Designing a minibinder against a VapC family toxin

The target is a type II toxin-antitoxin system VapC family toxin from Caulobacteraceae.

Target sequence: MWLFDTVALSETAKPRANLGFLSWIDQVADRDIHTSVLCLGEIRRGIEMLDPGAKRESLRMWLENDLTEWLGARVIPIDDRVAQSWGRLGARGSASPIDALIGASAAVAGLSVVTRNARDFHGLGVQVVDPWT

Starting binder sequence: MDDFFDFDDLDEEDYAFGYSNNIDEWAEILLEKMFDEFKEFGFDVTEDNFDDYVELLRKELEKIKKKKGGKPLSFLDSFYAVKGLLRKIKNR

Co-folded model of the target and the binder:
């Protein structure tokens, strides 16, 4: 089962998604795909930073309509279990606090992280997959 | 990347089309933009068979549009349509 990081989620908003990613996800059931509330927050922040226009509005609609319907309840919150895992996993790593929280969410839920940037999760002791390669 | 996630690497022109009900136009534009990616991925896409691939993609988009009751296609719909196209090509 999978936890998509912010970059992995954003691939579904691209008019021209990576074909390696598409080929990989073809073998994955939607019910096995999870993400973190932090990834949704990063997406919202990225959208708010854009100037008004077609790109911004399209991405807003994708976040508010498509991702909500697609993911449903498979969005992992930052609760006490995740916070404790974060403390254990991030104490000795070089990961940013946000990446460590995403990794901690995956560890607590027994998920593998799907990311284009496997280095961001080095030292966290979580399994990582990069379908772009 | 040291910075926070952003959308700066996505081209504004790719979003100028917006959500659309014109499936034929959407399928052509999408496949034209992905022509080189399909070839690099190993599919035999040429000027001679381009229209065959467009027709396959159009059929995928039609299936999704019928499920949505005729509402405009979204980028997630395009994502699933291309996924369906890849599946059909691989199974040949």
């Amino acid at each position: 089962m999978w936890l998509f990081d912010t970059v992995a989620l954003s691939e579904t908003a691209k008019p021209r998604a990576n074909l390696g990613f598409l080929s990989w996800i073809d073998q994955v059931a939607d019910r096995d795909i999870h993400t973190s509330v932090l990834c949704l927050g990063e997406i919202r922040r990225g959208i708010e930073m854009l100037d008004p226009g077609a790109k911004r509005e399209s991405l807003r609609m994708w976040l508010e309509n498509d991702l909500t319907e697609w993911l449903g309840a498979r969005v992992i919150p930052i609760d006490d279990r995740v916070a404790q895992s974060w403390g254990r996993l991030g104490a000795r790593g070089s990961a940013s606090p946000i990446d460590a929280l995403i990794g901690a969410s995956a560890a607590v839920a027994g998920l593998s992280v799907v990311t284009r940037n496997a280095r961001d999760f080095h030292g966290l002791g979580v399994q990582v997959v990069d379908p772009w390669t | 990347m040291d910075d926070f996630f952003d959308f700066d690497d996505l081209d504004e022109e790719d979003y100028a089309f917006g959500y659309s009900n014109n499936i034929d136009e959407w399928a052509e534009i999408l496949l034209e933009k992905m022509f080189d990616e399909f070839k690099e991925f190993g599919f035999d896409v040429t000027e001679d068979n381009f229209d065959d691939y467009v027709e396959l993609l159009r059929k995928e988009l039609e299936k999704i549009k019928k499920k949505k009751g005729g509402k405009p296609l979204s980028f997630l719909d395009s994502f699933y349509a291309v996924k369906g196209l890849l599946r059909k090509i691989k199974n040949r």

Every structure and every change in binding described here is predicted by computation, not measured.

1. Problem: What do the substitutions L10Y and E25L do to the starting binder? Solution: Computed binding goes down sharply, and the variant has no reliable pose. The binder's loop residue Leu10 originally rests against target Lys14, with a backbone hydrogen bond to target Lys55, while Glu25 in helix 2 makes no lasting contact. Either substitution could be responsible.

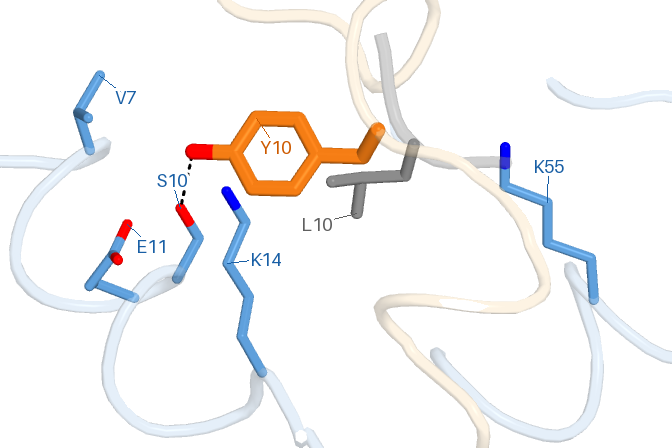
L10Y beside target Lys14 and Lys55, with the old side chain gray, the new one orange and target residues blue. Throughout, dashed lines are the polar contacts of just the one model drawn; the text goes by what most predictions agree on, which may be fewer bonds.

2. Problem: How does the starting design respond to E12K and L76P? Solution: Computed binding falls steeply, leaving no dependable pose. Proline probably disturbs binder helix 4, where Leu76 meets target Thr12, Asp66 and Trp70. Lysine at binder position 12 may also repel target Lys55, which the original glutamate contacts.

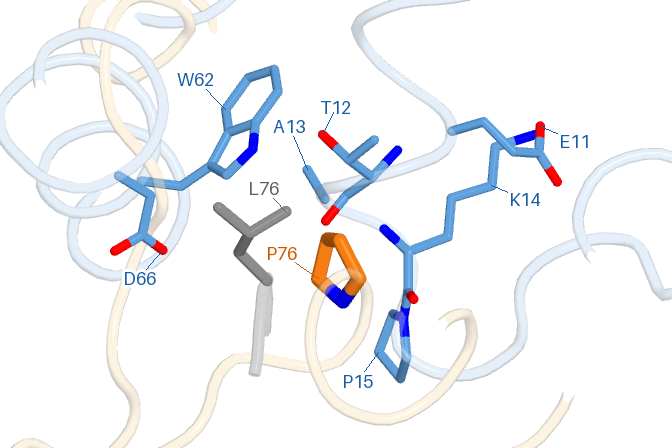
L76P laid onto the earlier pose, near target Thr12, Trp62 and Asp66.

3. Problem: What follows from D11E, Y19F, S74K and Y80N? Solution: Computed binding goes far down, and the binder cannot be placed reliably. All four original residues make polar contacts: Asp11 with target Arg16, Tyr19 with the target backbone, Ser74 with target Asp66, and Tyr80 with target Asp30 and Trp70. Their effects cannot be separated.

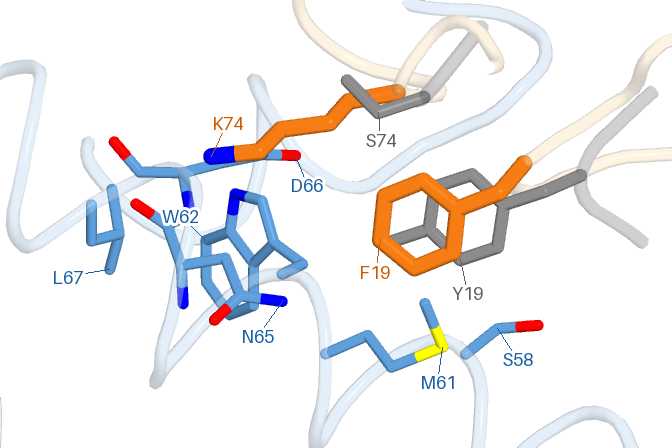
Y19F and S74K laid onto the earlier pose, near target Ser58, Trp62 and Asp66.

4. Problem: What about L10F, M34L, E37K and Y80L? Solution: Computed binding holds about level, so the starting design stays. Binder Phe10 adds contact with target Ser10, Leu34 loses target Leu19, and Lys37 still touches it. Binder Leu80 gives up the tyrosine's hydrogen bonds, suggesting that they are dispensable or that other changes compensate.

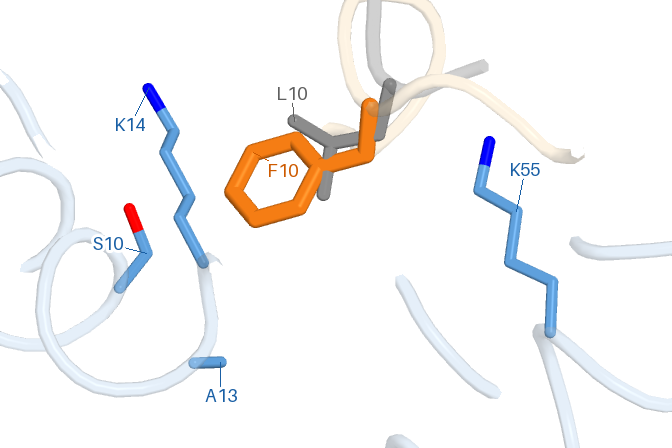
L10F beside target Ser10, Lys14 and Lys55.

5. Problem: Where do D2S and E62K take the design? Solution: Computed binding goes down heavily, with no trustworthy pose. Neither Asp2 in the binder's opening loop nor Glu62 in its helix 3 steadily touches the target, so the contacts do not explain this.

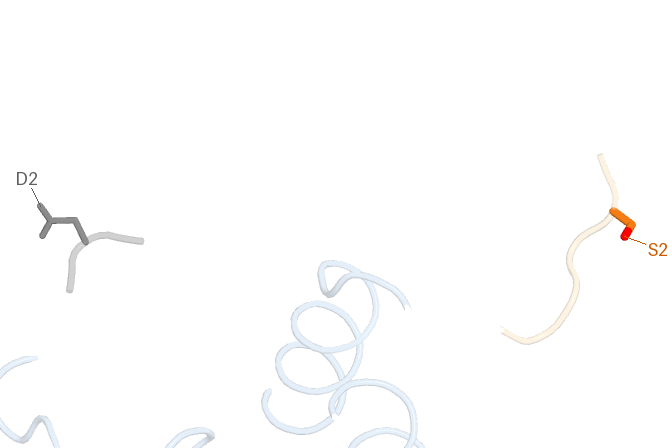
D2S laid onto the earlier pose, with no target residue close enough to draw.

6. Problem: How do F5S, Y19L, E37F and F79Y fare together? Solution: Computed binding drops a long way, and the pose becomes uncertain. Binder Phe5 originally covers target residues including Val7 and Ile43, while Phe79 nestles among target Phe21, Leu22 and Ile25. Removing one ring and adding a hydroxyl to the other may suit these nonpolar patches poorly, though neither change is isolated.

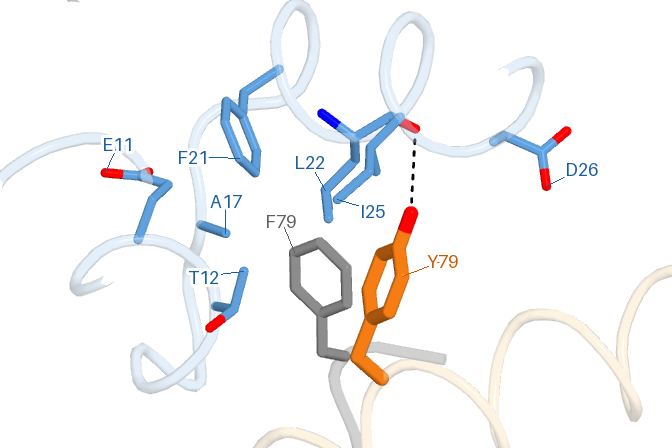
F79Y among target Thr12, Phe21, Leu22 and Ile25.

7. Problem: What is the effect of D8W, L10S, Y15D and S74E? Solution: Computed binding goes down greatly, and no clear pose emerges. Tyr15 in binder helix 1 originally lies against target Pro15, Lys55, Ser58 and Leu59, a surface a small, charged aspartate probably covers badly. Binder Glu74 may also repel target Asp66.

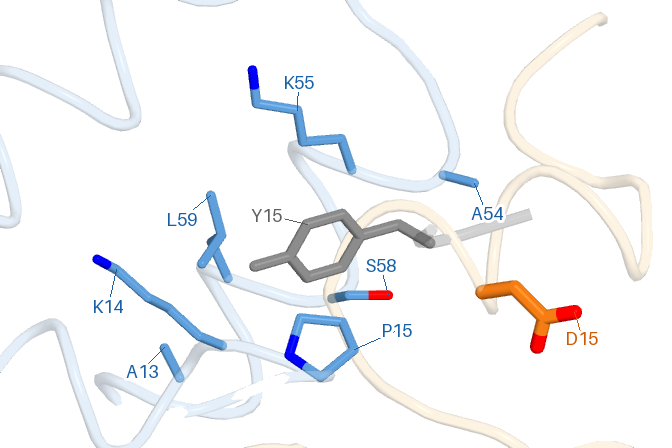
Y15D laid onto the earlier pose, near target Pro15, Lys55, Ser58 and Leu59.

8. Problem: What happens with F7Y and Y15Q? Solution: There is a large fall in computed binding, without a reliable pose. The binder's loop residue Phe7 originally occupies a hydrophobic patch lined by target Ile43, Ile47, Leu50 and Leu59. Burying a hydroxyl there could be costly, as could losing the ring of binder Tyr15.

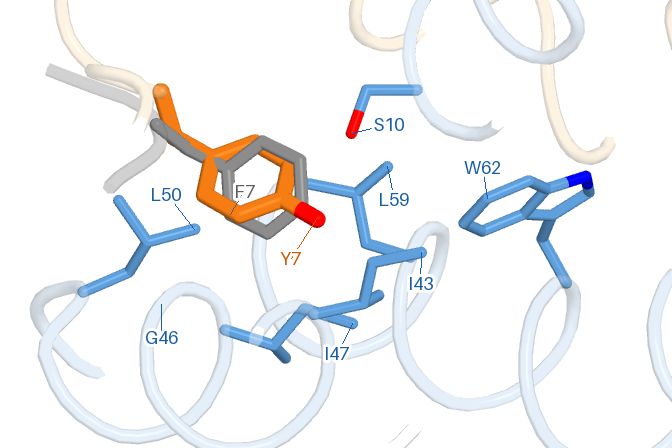
F7Y among target Ile43, Ile47, Leu50 and Leu59.

9. Problem: What comes of pairing Y19L with M34Q? Solution: Computed binding goes up, making this the best design so far. Binder residue 19, in helix 1, trades packing against target Ser58 and Met61 and hydrogen bonds to the target backbone for contact with target Ala54, which binder Tyr15 now reaches too. In helix 2, Gln34 keeps target Arg16 but loses target Leu19. Leucine may suit the nonpolar alanine, and glutamine the polar arginine, but neither earns sole credit.

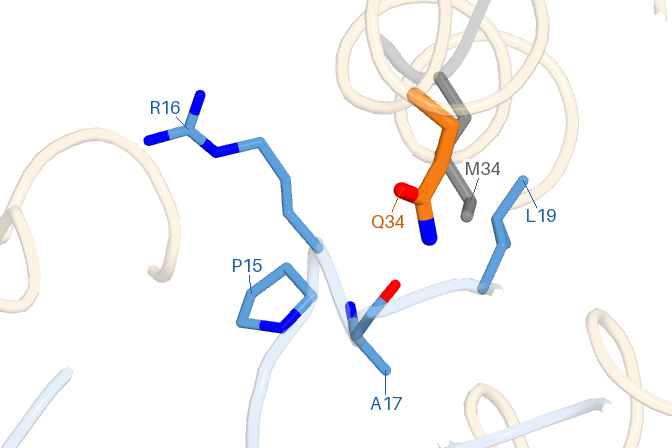
M34Q beside target Pro15, Arg16 and Leu19.

10. Problem: How does this new design take L19Y, N21G, Q34M and K90L? Solution: Computed binding goes down sharply, and the pose is unresolved. The variant reverses both accepted substitutions and removes binder Lys90's hydrogen bond to target Ser23. Glycine might also loosen the binder loop at position 21, but no single cause is established.

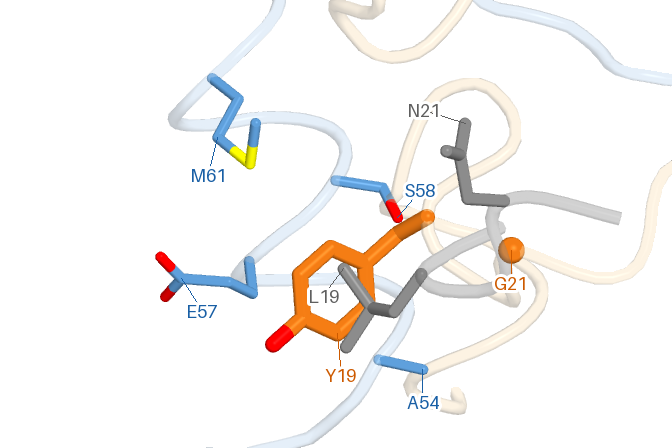
L19Y and N21G laid onto the earlier pose, near target Ala54, Ser58 and Met61.

11. Problem: What do D14N, K33M, E37K and L76I change? Solution: Computed binding falls far, with no dependable placement. Binder Asn14 lacks the charge for the former salt bridge to target Arg16, and the β-branched Ile76 may fit less well than leucine against target Thr12 and Trp70. Neither is tested alone.

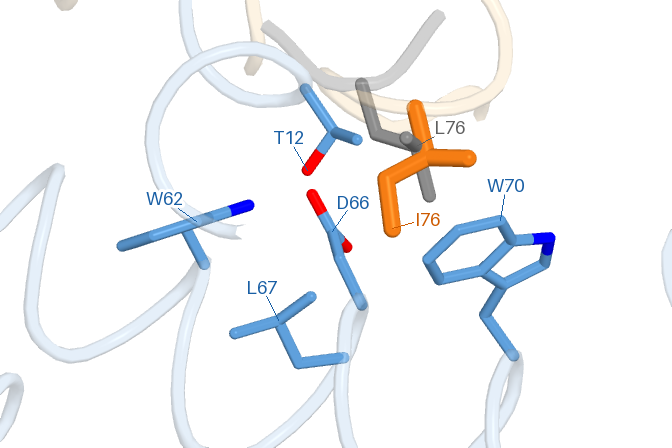
L76I beside target Thr12, Asp66 and Trp70.

12. Problem: How do E12D and F41Y compare with the best design so far? Solution: Computed binding is essentially unchanged, and neither is kept. Binder Asp12 swaps hydrogen bonds to the target backbone for a salt bridge with target Lys55, and Tyr41 in helix 2 bonds to the backbone of target Gly20. Binder Asp14 loses its salt bridge, so gains and losses may cancel.

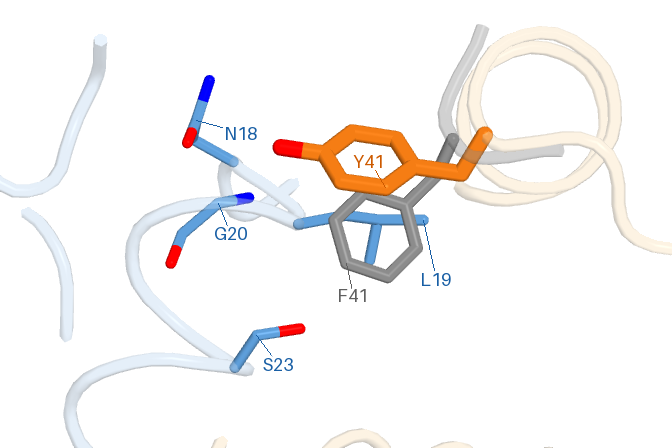
F41Y beside target Leu19, Gly20 and Ser23.

13. Problem: What results from A16L and N22D? Solution: Computed binding goes up, and both are carried forward. Binder Leu16 only grazes target Ala54, as the alanine does, and loop position 22 remains without steady contact. Binder Glu12 gains target Gly53, while binder Leu19 loses target Ala54. These small shifts leave the gain unexplained.

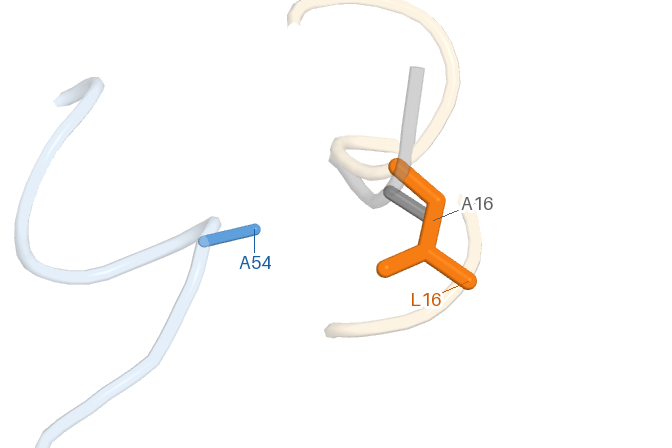
A16L beside target Ala54.

14. Problem: What happens on adding L31M, K65L, I89L and K90L? Solution: Computed binding rises, and this variant becomes the best design so far. The first three positions have no steady target contact before or after, and Leu90 gives up the hydrogen bond to target Ser23. Binder Lys33 and Gln34 now engage target Pro15, while binder Asp14 loses both that residue and target Arg16. Better packing within the binder is one possible cause.

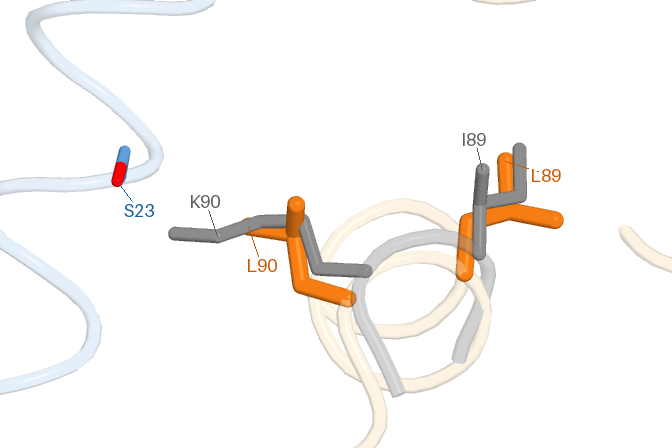
K90L and I89L, shown with target Ser23.

15. Problem: Where do F5L and F38V lead? Solution: Computed binding goes down, so both are dropped. Binder Leu5 retains target Thr6 and Ile43 but loses Val7 and Ser10, whereas binder Val38 still reaches target Leu19. Reduced coverage at position 5 may contribute, as may the lost salt bridge between binder Lys83 and target Asp26.

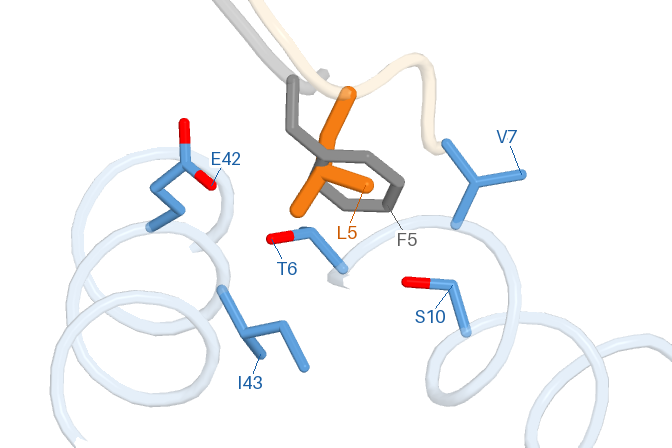
F5L among target Thr6, Val7, Ser10 and Ile43.

16. Problem: How does the design respond to D9M and L86F? Solution: Computed binding goes down steeply. Binder Met9 loses a glancing contact with target Lys14, while Phe86 in helix 4 keeps target Leu19, Leu22 and Ser23. Elsewhere, binder Val82 loses target Leu22 and binder Phe5 loses target Ile43, so the larger ring may push the interface out of register.

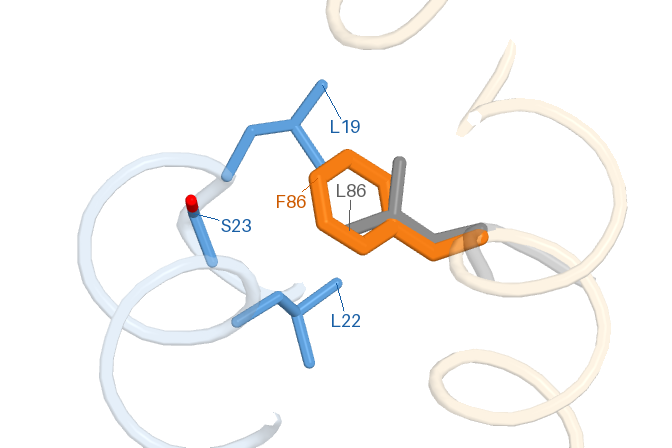
L86F beside target Leu19, Leu22 and Ser23.

17. Problem: What do E12D and F41Y do when retried on the best design so far? Solution: Computed binding stays about the same, and neither is adopted. Binder Tyr41 now hydrogen-bonds to target Ser23, perhaps offsetting the shorter Asp12, which loses its bonds to the target backbone and only brushes target Lys55.

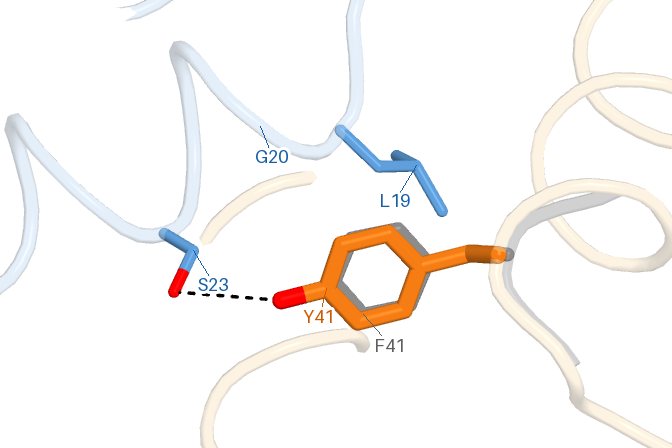
F41Y with target Leu19, Gly20 and Ser23.

18. Problem: And if E12D is paired with F75I? Solution: Computed binding again holds steady, and the pair is left out. Binder Asp12 loses the same hydrogen bonds but still leans on target Lys55. In helix 4, Ile75 preserves the phenylalanine's contacts with target Ala13, Ser58 and Trp62, suggesting that a nonaromatic hydrophobic side chain suffices.

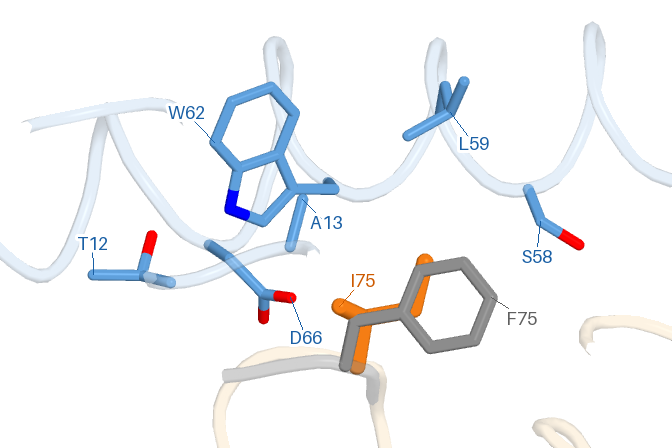
F75I among target Ala13, Ser58 and Trp62.

The overall best is variant 14, which carries A16L, Y19L, N22D, L31M, M34Q, K65L, I89L and K90L. Its computed binding is far above the starting design's, and its interface is confidently predicted.

Final binder sequence: MDDFFDFDDLDEEDYLFGLSNDIDEWAEILMEKQFDEFKEFGFDVTEDNFDDYVELLRKELEKILKKKGGKPLSFLDSFYAVKGLLRKLLNR

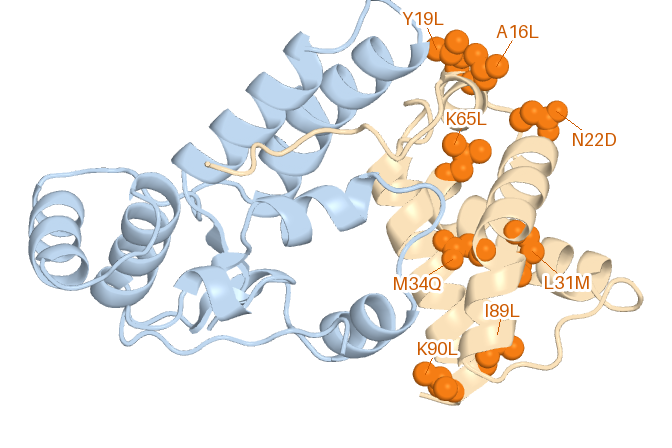
The final complex, with the target pale blue, the binder pale orange and side chains that differ from the start as orange spheres.

What, then, does this target want? The predictions favor aromatic side chains at several anchoring positions: binder Phe5 against target Val7 and Ile43, Phe7 against target Ile47, Leu50 and Leu59, Tyr15 against target Pro15 and Leu59, and Phe79 against target Phe21, Leu22 and Ile25. They also favor leucine at binder positions 76 and 86, beside target Trp70 and Leu22 respectively. Binder position 75 appears to accept isoleucine, and position 41 tyrosine.

Around this core, the favored design has an acidic residue at position 12 near target Lys55, Gln34 bonded to the backbone of target Pro15, and Ser74 bonded to target Asp66. Its Lys83, Arg87 and Arg92 form salt bridges with target Asp26.

The predictions argue against shrinking the aromatic anchors or making them more polar, putting proline in helix 4, charging position 74 and enlarging position 86. Because every variant combines substitutions, each of these preferences remains an inference.